The target is a transcriptional regulator from Natrialbaceae.

Target sequence: MSRERIEREVLKALAAQAPLHVMDLSNIITEHPVSVDLACARLHKQNQTFPVGRGVYDVTDRGWRRLEALDDGQQESSRLEG

Starting minibinder: SDELFEELEKGLKEILKRNGNSDSPPYYKMFRSMLEEARKNPEVTDERLIDFFQIFVEYIKSQ

The predicted pose of the binder on its target:
């Protein structure tokens, strides 16, 4: 749960405000900086983010598609229940 | 490793002193927390920790 949750939150933050530094991401998503750094590394290995500088990330096309798939699920879940 | 943790802690203290950050936001406390997290998490290798230290140091300098 925590690994996937952190990755999801990282992608969401980057989609809104990229490029972002790992320390800024940590503050935005309220997660430990080491956990955020690991999440960024995992996303980069999965080709879902890419570094634009030391500790600074943006989202790849693949990362956008993952975010859209997650966002559709979340929106549908929260929007359908009134 | 313990040896790496000690080296990084010493390096951080020197950098904070040089940048005049001794009374700044609790960077030392943040770093100690990062070391504790690294010790608990096998995903954090020494190489990863060194890389993160560089990221953290650059962040401090940009503040």
């Amino acid at each position: 749960m925590s690994r996937e949750r952190i990755e999801r939150e990282v992608l969401k933050a980057l989609a809104a405000q990229a490029p972002l530094h790992v320390m800024d991401l940590s503050n935005i998503i309220t997660e430990h900086p080491v956990s955020v750094d690991l999440a960024c590394a995992r996303l980069h290995k999965q080709n879902q983010t890419f570094p634009v500088g030391r500790g600074v990330y943006d989202v790849t096309d693949r990362g956008w598609r993952r975010l859209e798939a997650l966002d559709d699920g979340q929106q549908e879940s929260s929007r359908l229940e009134g | 490793s313990d040896e790496l943790f000690e080296e990084l802690e010493k390096g951080l203290k020197e950098i904070l002193k040089r940048n005049g950050n001794s009374d700044s936001p609790p960077y030392y406390k943040m770093f100690r927390s990062m070391l504790e997290e690294a010790r608990k998490n096998p995903e954090v290798t020494d190489e990863r920790l060194i890389d993160f230290f560089q990221i953290f140091v650059e962040y401090i300098k940009s503040q």

All structures and binding changes here are computed predictions, not measurements.

The first design is S33H+R48F. Binder S33 hydrogen-bonds to target H32, and R48 forms a salt bridge with target D37. Together, the changes have no clear effect on predicted binding. H33 only grazes target H32, while F48 lies against target D37 and L38, so new packing may offset the lost polar bonds. The start remains the parent sequence.

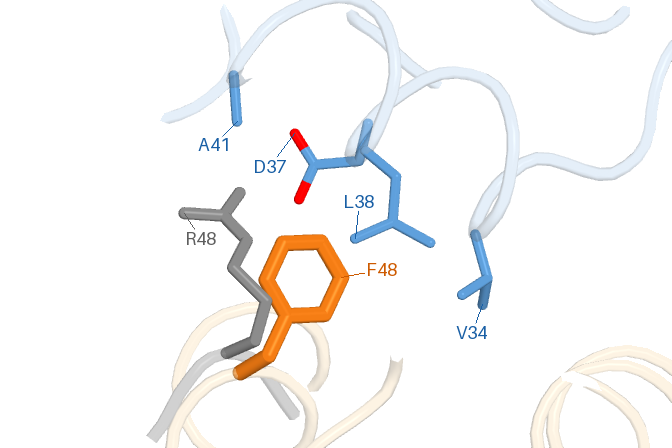
R48F beside target V34, D37, L38 and A41, with the old side chain gray, the new one orange and target residues blue. Throughout, dashed lines are the polar contacts of just the one model drawn; some don't hold up in repeat predictions, and the text doesn't count them.

E37D shortens a side chain resting on target H32 and V34. Predicted affinity is essentially unaltered, so the change is dropped. The new aspartate hydrogen-bonds to target H32, but binder S33 loses its own bond there, probably an even trade.

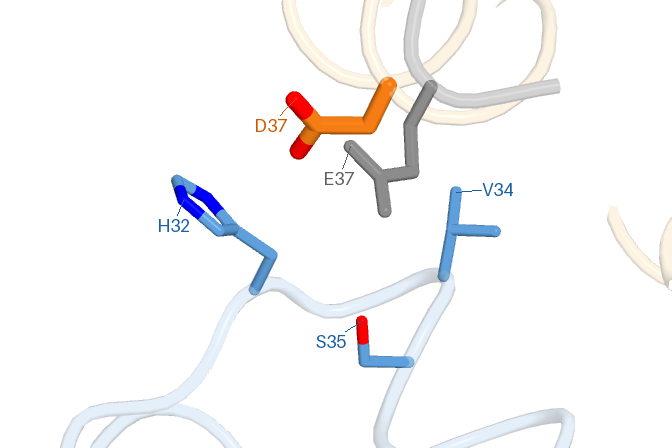
E37D beside target H32, V34 and S35.

E43M replaces a loop glutamate that pairs with target R3 and R42 and touches L38. With it, modelled affinity falls, and E43 stays. The methionine cannot be placed reliably, but losing a negative charge beside these arginines is a plausible cause.

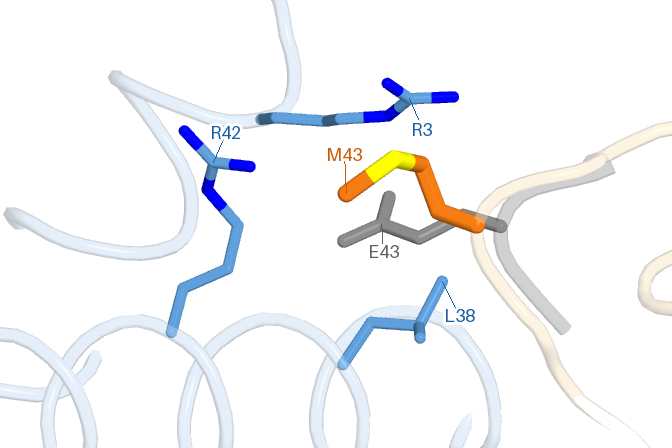
E43M near target R3, L38 and R42.

In D51F+I55S, the original D51 has no steady contact, while I55 sits against target R54 and G55. This design is predicted to bind more tightly and becomes the parent sequence. S55 makes a backbone hydrogen bond with target H21 and still touches R54, while F51 only skims the surface. Binder M34 and R48 gain contacts with target M23 and A41 respectively, though E58 loses its salt bridge. The smaller serine may let helix 3 settle differently, but either change could be responsible.

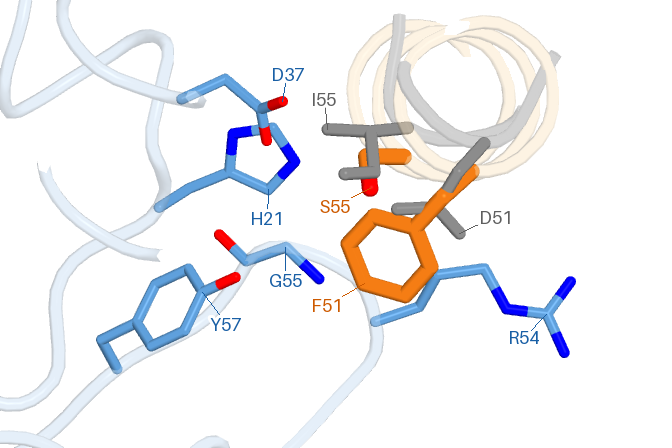
D51F+I55S among target H21, D37, R54, G55 and Y57.

E43K+R48M alters the binder's salt bridges to target R3 and R42 (from E43) and D37 (from R48). The prediction is a far worse binder, and neither change is kept. Their positions are uncertain, but both remove complementary charges, and lysine probably repels the arginines too.

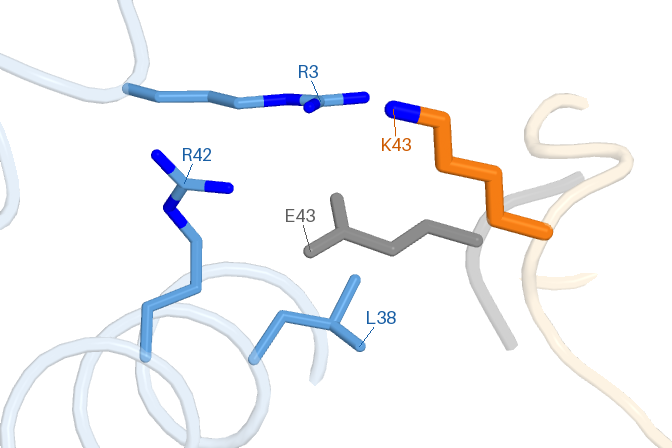
E43K near target R3, L38 and R42.

E37N+R48L changes E37, which lies on target H32 and V34, and R48, which pairs with target D37 and touches A41. As a result, computed affinity decreases sharply, and the parent sequence stands. Neither new residue has a dependable placement. The lost salt bridge may contribute, although S33H+R48F gave it up without a net cost.

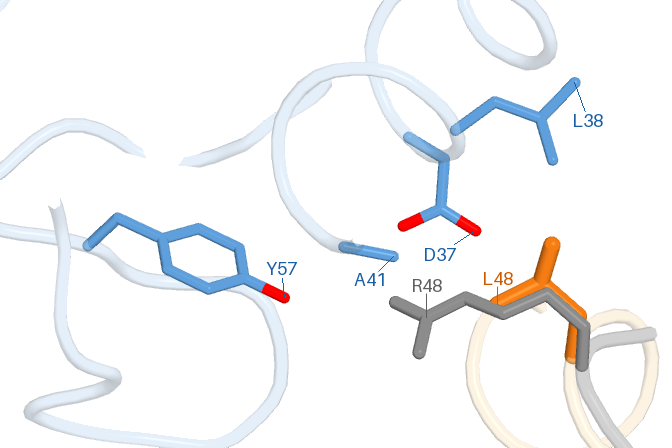
R48L beside target D37, L38, A41 and Y57.

Q54D+Y59H replaces Q54, which touches target R54, and Y59, which covers target H21 and M23. In this binder, the pair impairs predicted binding and is discarded. The new geometry is unresolved, though the smaller, more polar histidine may cover that patch less well.

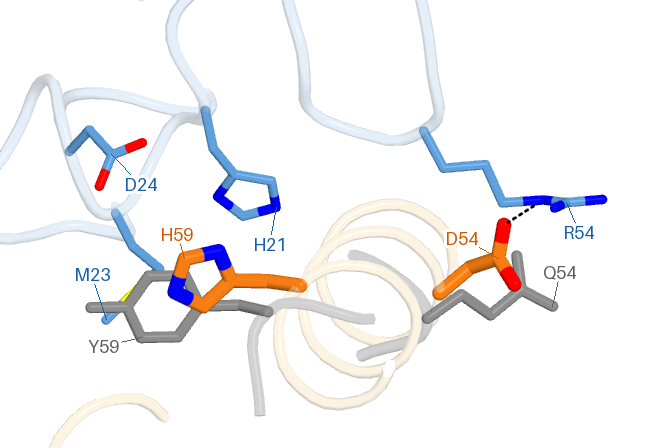
Q54D+Y59H with target H21, M23, D24 and R54.

E58D+Y59W changes the same tyrosine along with E58, now simply resting against target R54. Predicted affinity is improved, making this the parent sequence. D58 forms a salt bridge with target R54, and W59 keeps the H21 and M23 packing while hydrogen-bonding to target D24. Binder F51 also settles onto target R54. Tryptophan offers a broad ring with an NH donor, which seems to suit this mixed surface, but the charge pair may matter as much.

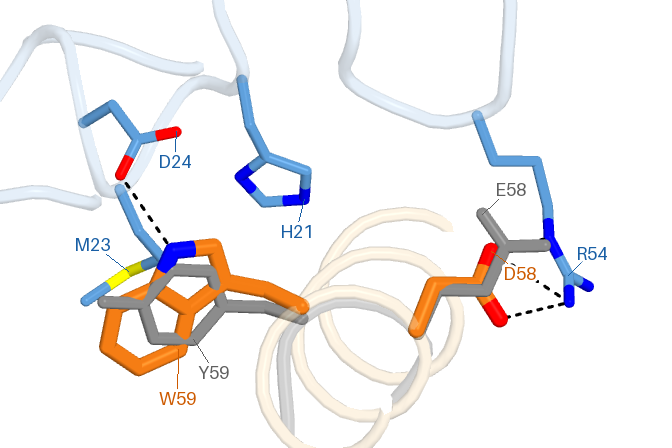
E58D+Y59W with target H21, M23, D24 and R54.

M34L+W59I replaces that tryptophan and M34, which contacts target M23, H32, P33 and V34. With both changes, expected affinity falls steeply, so neither carries forward. The model gives no trustworthy position for either, but isoleucine lacks the ring and donor that W59 uses.

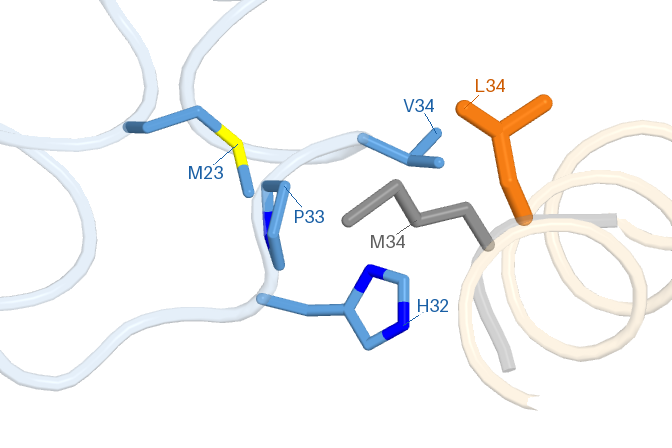
M34L near target M23, H32, P33 and V34.

M34I changes only that methionine, with its contacts to target M23 and H32 through V34. Taken alone, it is predicted to tighten binding, and it joins the parent sequence. I34 touches just target V34, while binder F52 gains target M23 and V34. A compact, branched side chain may leave its neighbor room to pack.

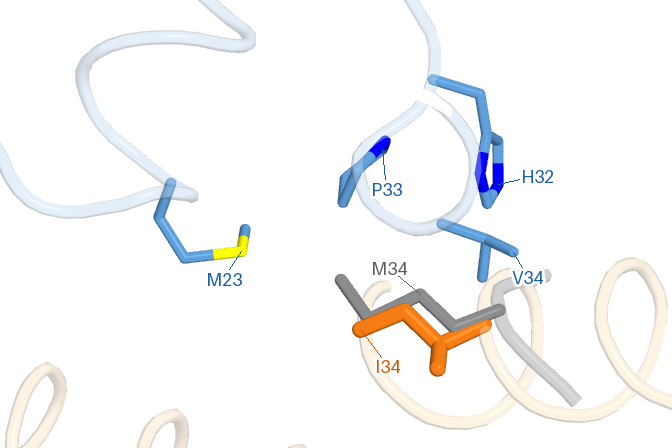
M34I near target M23, H32, P33 and V34.

In A38F+D58W, A38 starts out hardly reaching target V34, and D58 pairs with target R54. This is computed to be a much poorer binder and is dropped. F38 meets target V34 and W58 spreads over target H21, R54 and V56, but the salt bridge goes, as do the loop's contacts with target L38 and F52's with M23. The added bulk may shift the binder.

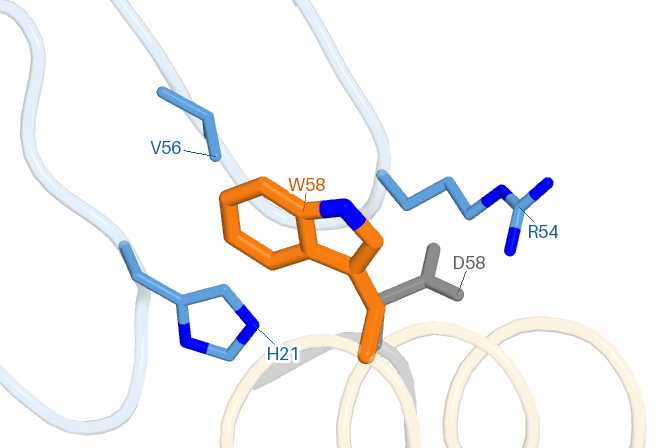
D58W beside target H21, R54 and V56.

F56Y adds a hydroxyl to a ring lying on target M23. Predicted affinity holds, and F56 stays. Tyrosine makes the same contact, and its hydroxyl apparently finds no partner.

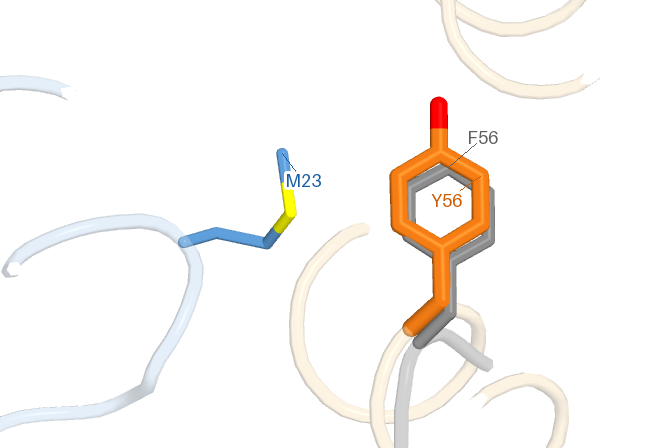
F56Y beside target M23.

F52K+W59I removes the rings that contact target M23, P33, V34 and D37 (F52) and H21, M23 and D24 (W59). Introducing the pair severely impairs modelled binding, leaving the parent sequence unchanged. Neither replacement is placed with confidence. Lysine may suit the largely nonpolar patch poorly, though W59I also appeared in an earlier large loss.

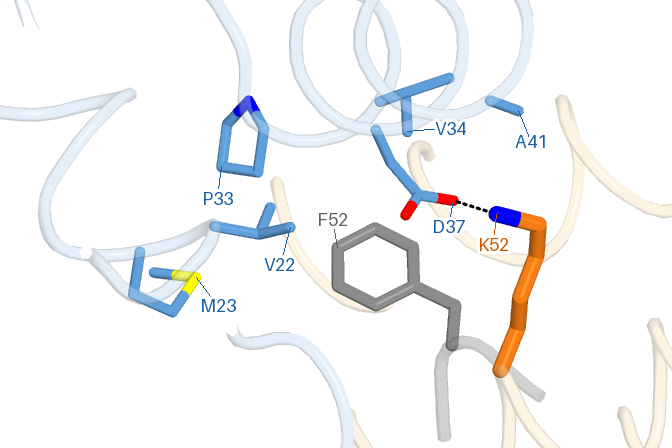
F52K among target M23, P33, V34 and D37.

S55T+W59Y changes W59 again, plus S55, which bonds to target H21 and touches R54. Predicted affinity is compromised, so both are set aside. T55 keeps the backbone hydrogen bond and Y59 still covers target H21 and M23, but the bond to target D24 disappears, which may explain the decline.

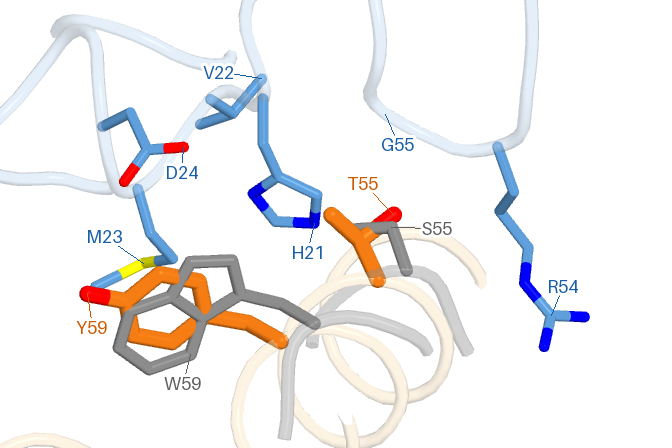
S55T+W59Y with target H21, M23, D24, R54 and G55.

F51Y modifies the ring resting on target R54. With it, computed affinity stays about where it was, and F51 is retained. Y51 keeps that contact and hydrogen-bonds to the backbone of target G55, perhaps only repaying the cost of taking its hydroxyl out of water.

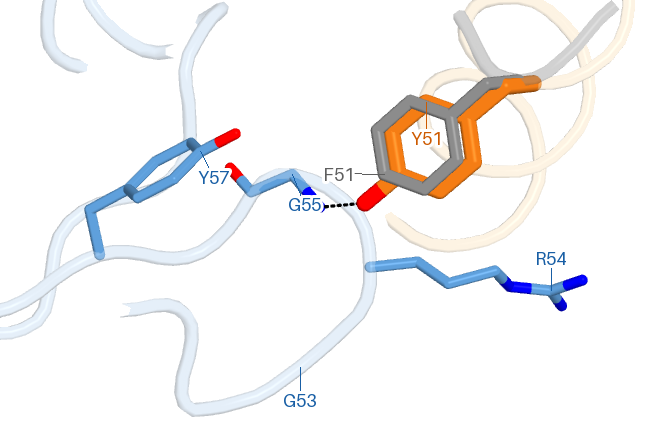
F51Y near target G53, R54, G55 and Y57.

E37Q+F51W enlarges the same ring and neutralizes E37, which touches target H32 and V34. The design is expected to bind about as tightly as the parent sequence, which stands. Q37 keeps those contacts, suggesting that the charge is dispensable. W51 adds target G55, while binder F52 loses target M23, possibly canceling the gain.

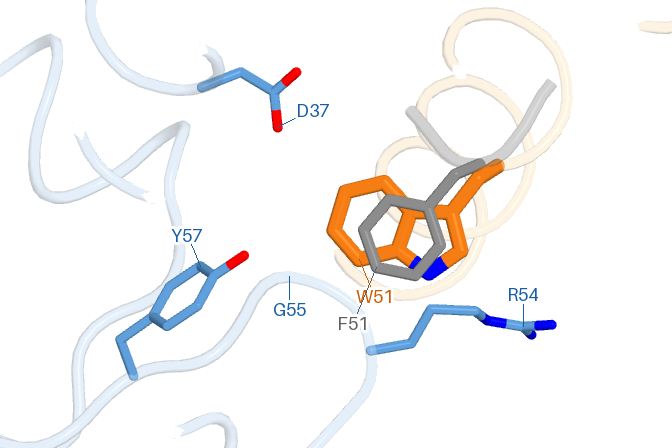
F51W near target D37, R54, G55 and Y57.

W59V puts a small side chain where tryptophan contacts target H21, M23 and D24. The model calls this a far worse binder, so W59 stays. Valine reaches only target H21, pointing to the lost M23 packing and D24 bond as the cause.

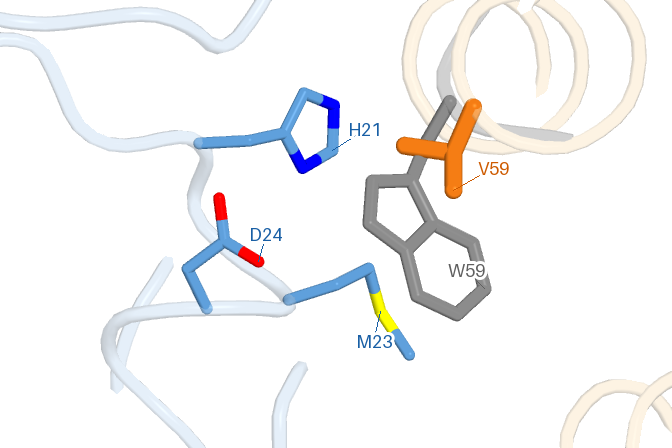
W59V beside target H21, M23 and D24.

F52I+Q54L replaces F52, spread over target M23, P33, V34 and D37, and Q54, which leans on target R54. As a result, predicted affinity increases, and both changes are kept. I52 touches only target D37, and L54 stays on target R54. The contacts don't explain the gain, though leucine may favor the helix or suit the arginine's aliphatic stem.

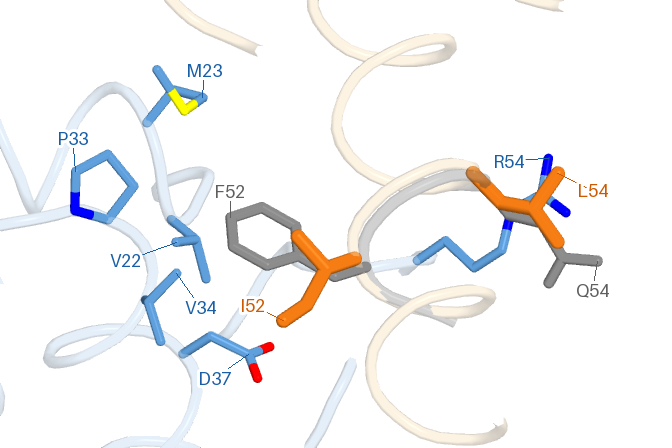
F52I+Q54L among target M23, P33, V34, D37 and R54.

The best design overall is M34I+D51F+F52I+Q54L+I55S+E58D+Y59W. Its interface is modelled with confidence, and it is predicted to bind far better than the start.

Final sequence: SDELFEELEKGLKEILKRNGNSDSPPYYKMFRSILEEARKNPEVTDERLIFIFLSFVDWIKSQ

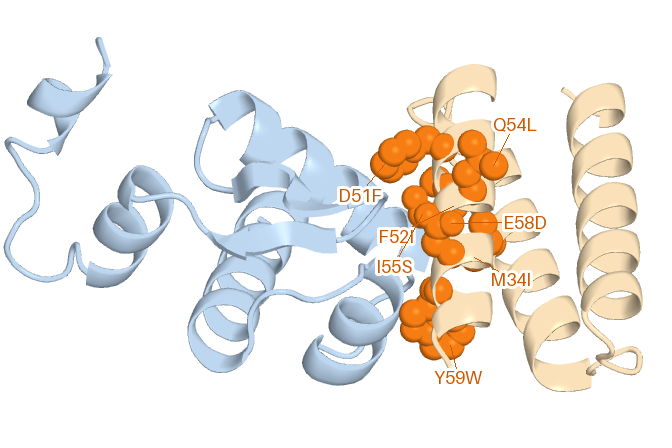
The final complex, with the target pale blue, the binder pale orange and side chains that differ from the start as orange spheres.

For this target, the predictions most clearly favor tryptophan at binder position 59, covering target H21 and M23 and bonding to D24, with an aromatic at 56 also on M23. Around target R54 they favor aspartate at 58 and nonpolar side chains at 51 and 54, with serine at 55 near target H21, although these all arrived in paired changes. Isoleucine suits binder 34, against target P33 and V34, and is accommodated at 52. Charges are best kept complementary, with binder E43 facing target R3 and, less certainly, R48 facing target D37.

The predictions disfavor small aliphatic residues at binder 59 and loss of the acid at 43. Paired changes also caution against lysine at 52 and bulky rings at 38 and 58 together. Extra hydroxyls at 51 or 56 bring no predicted benefit.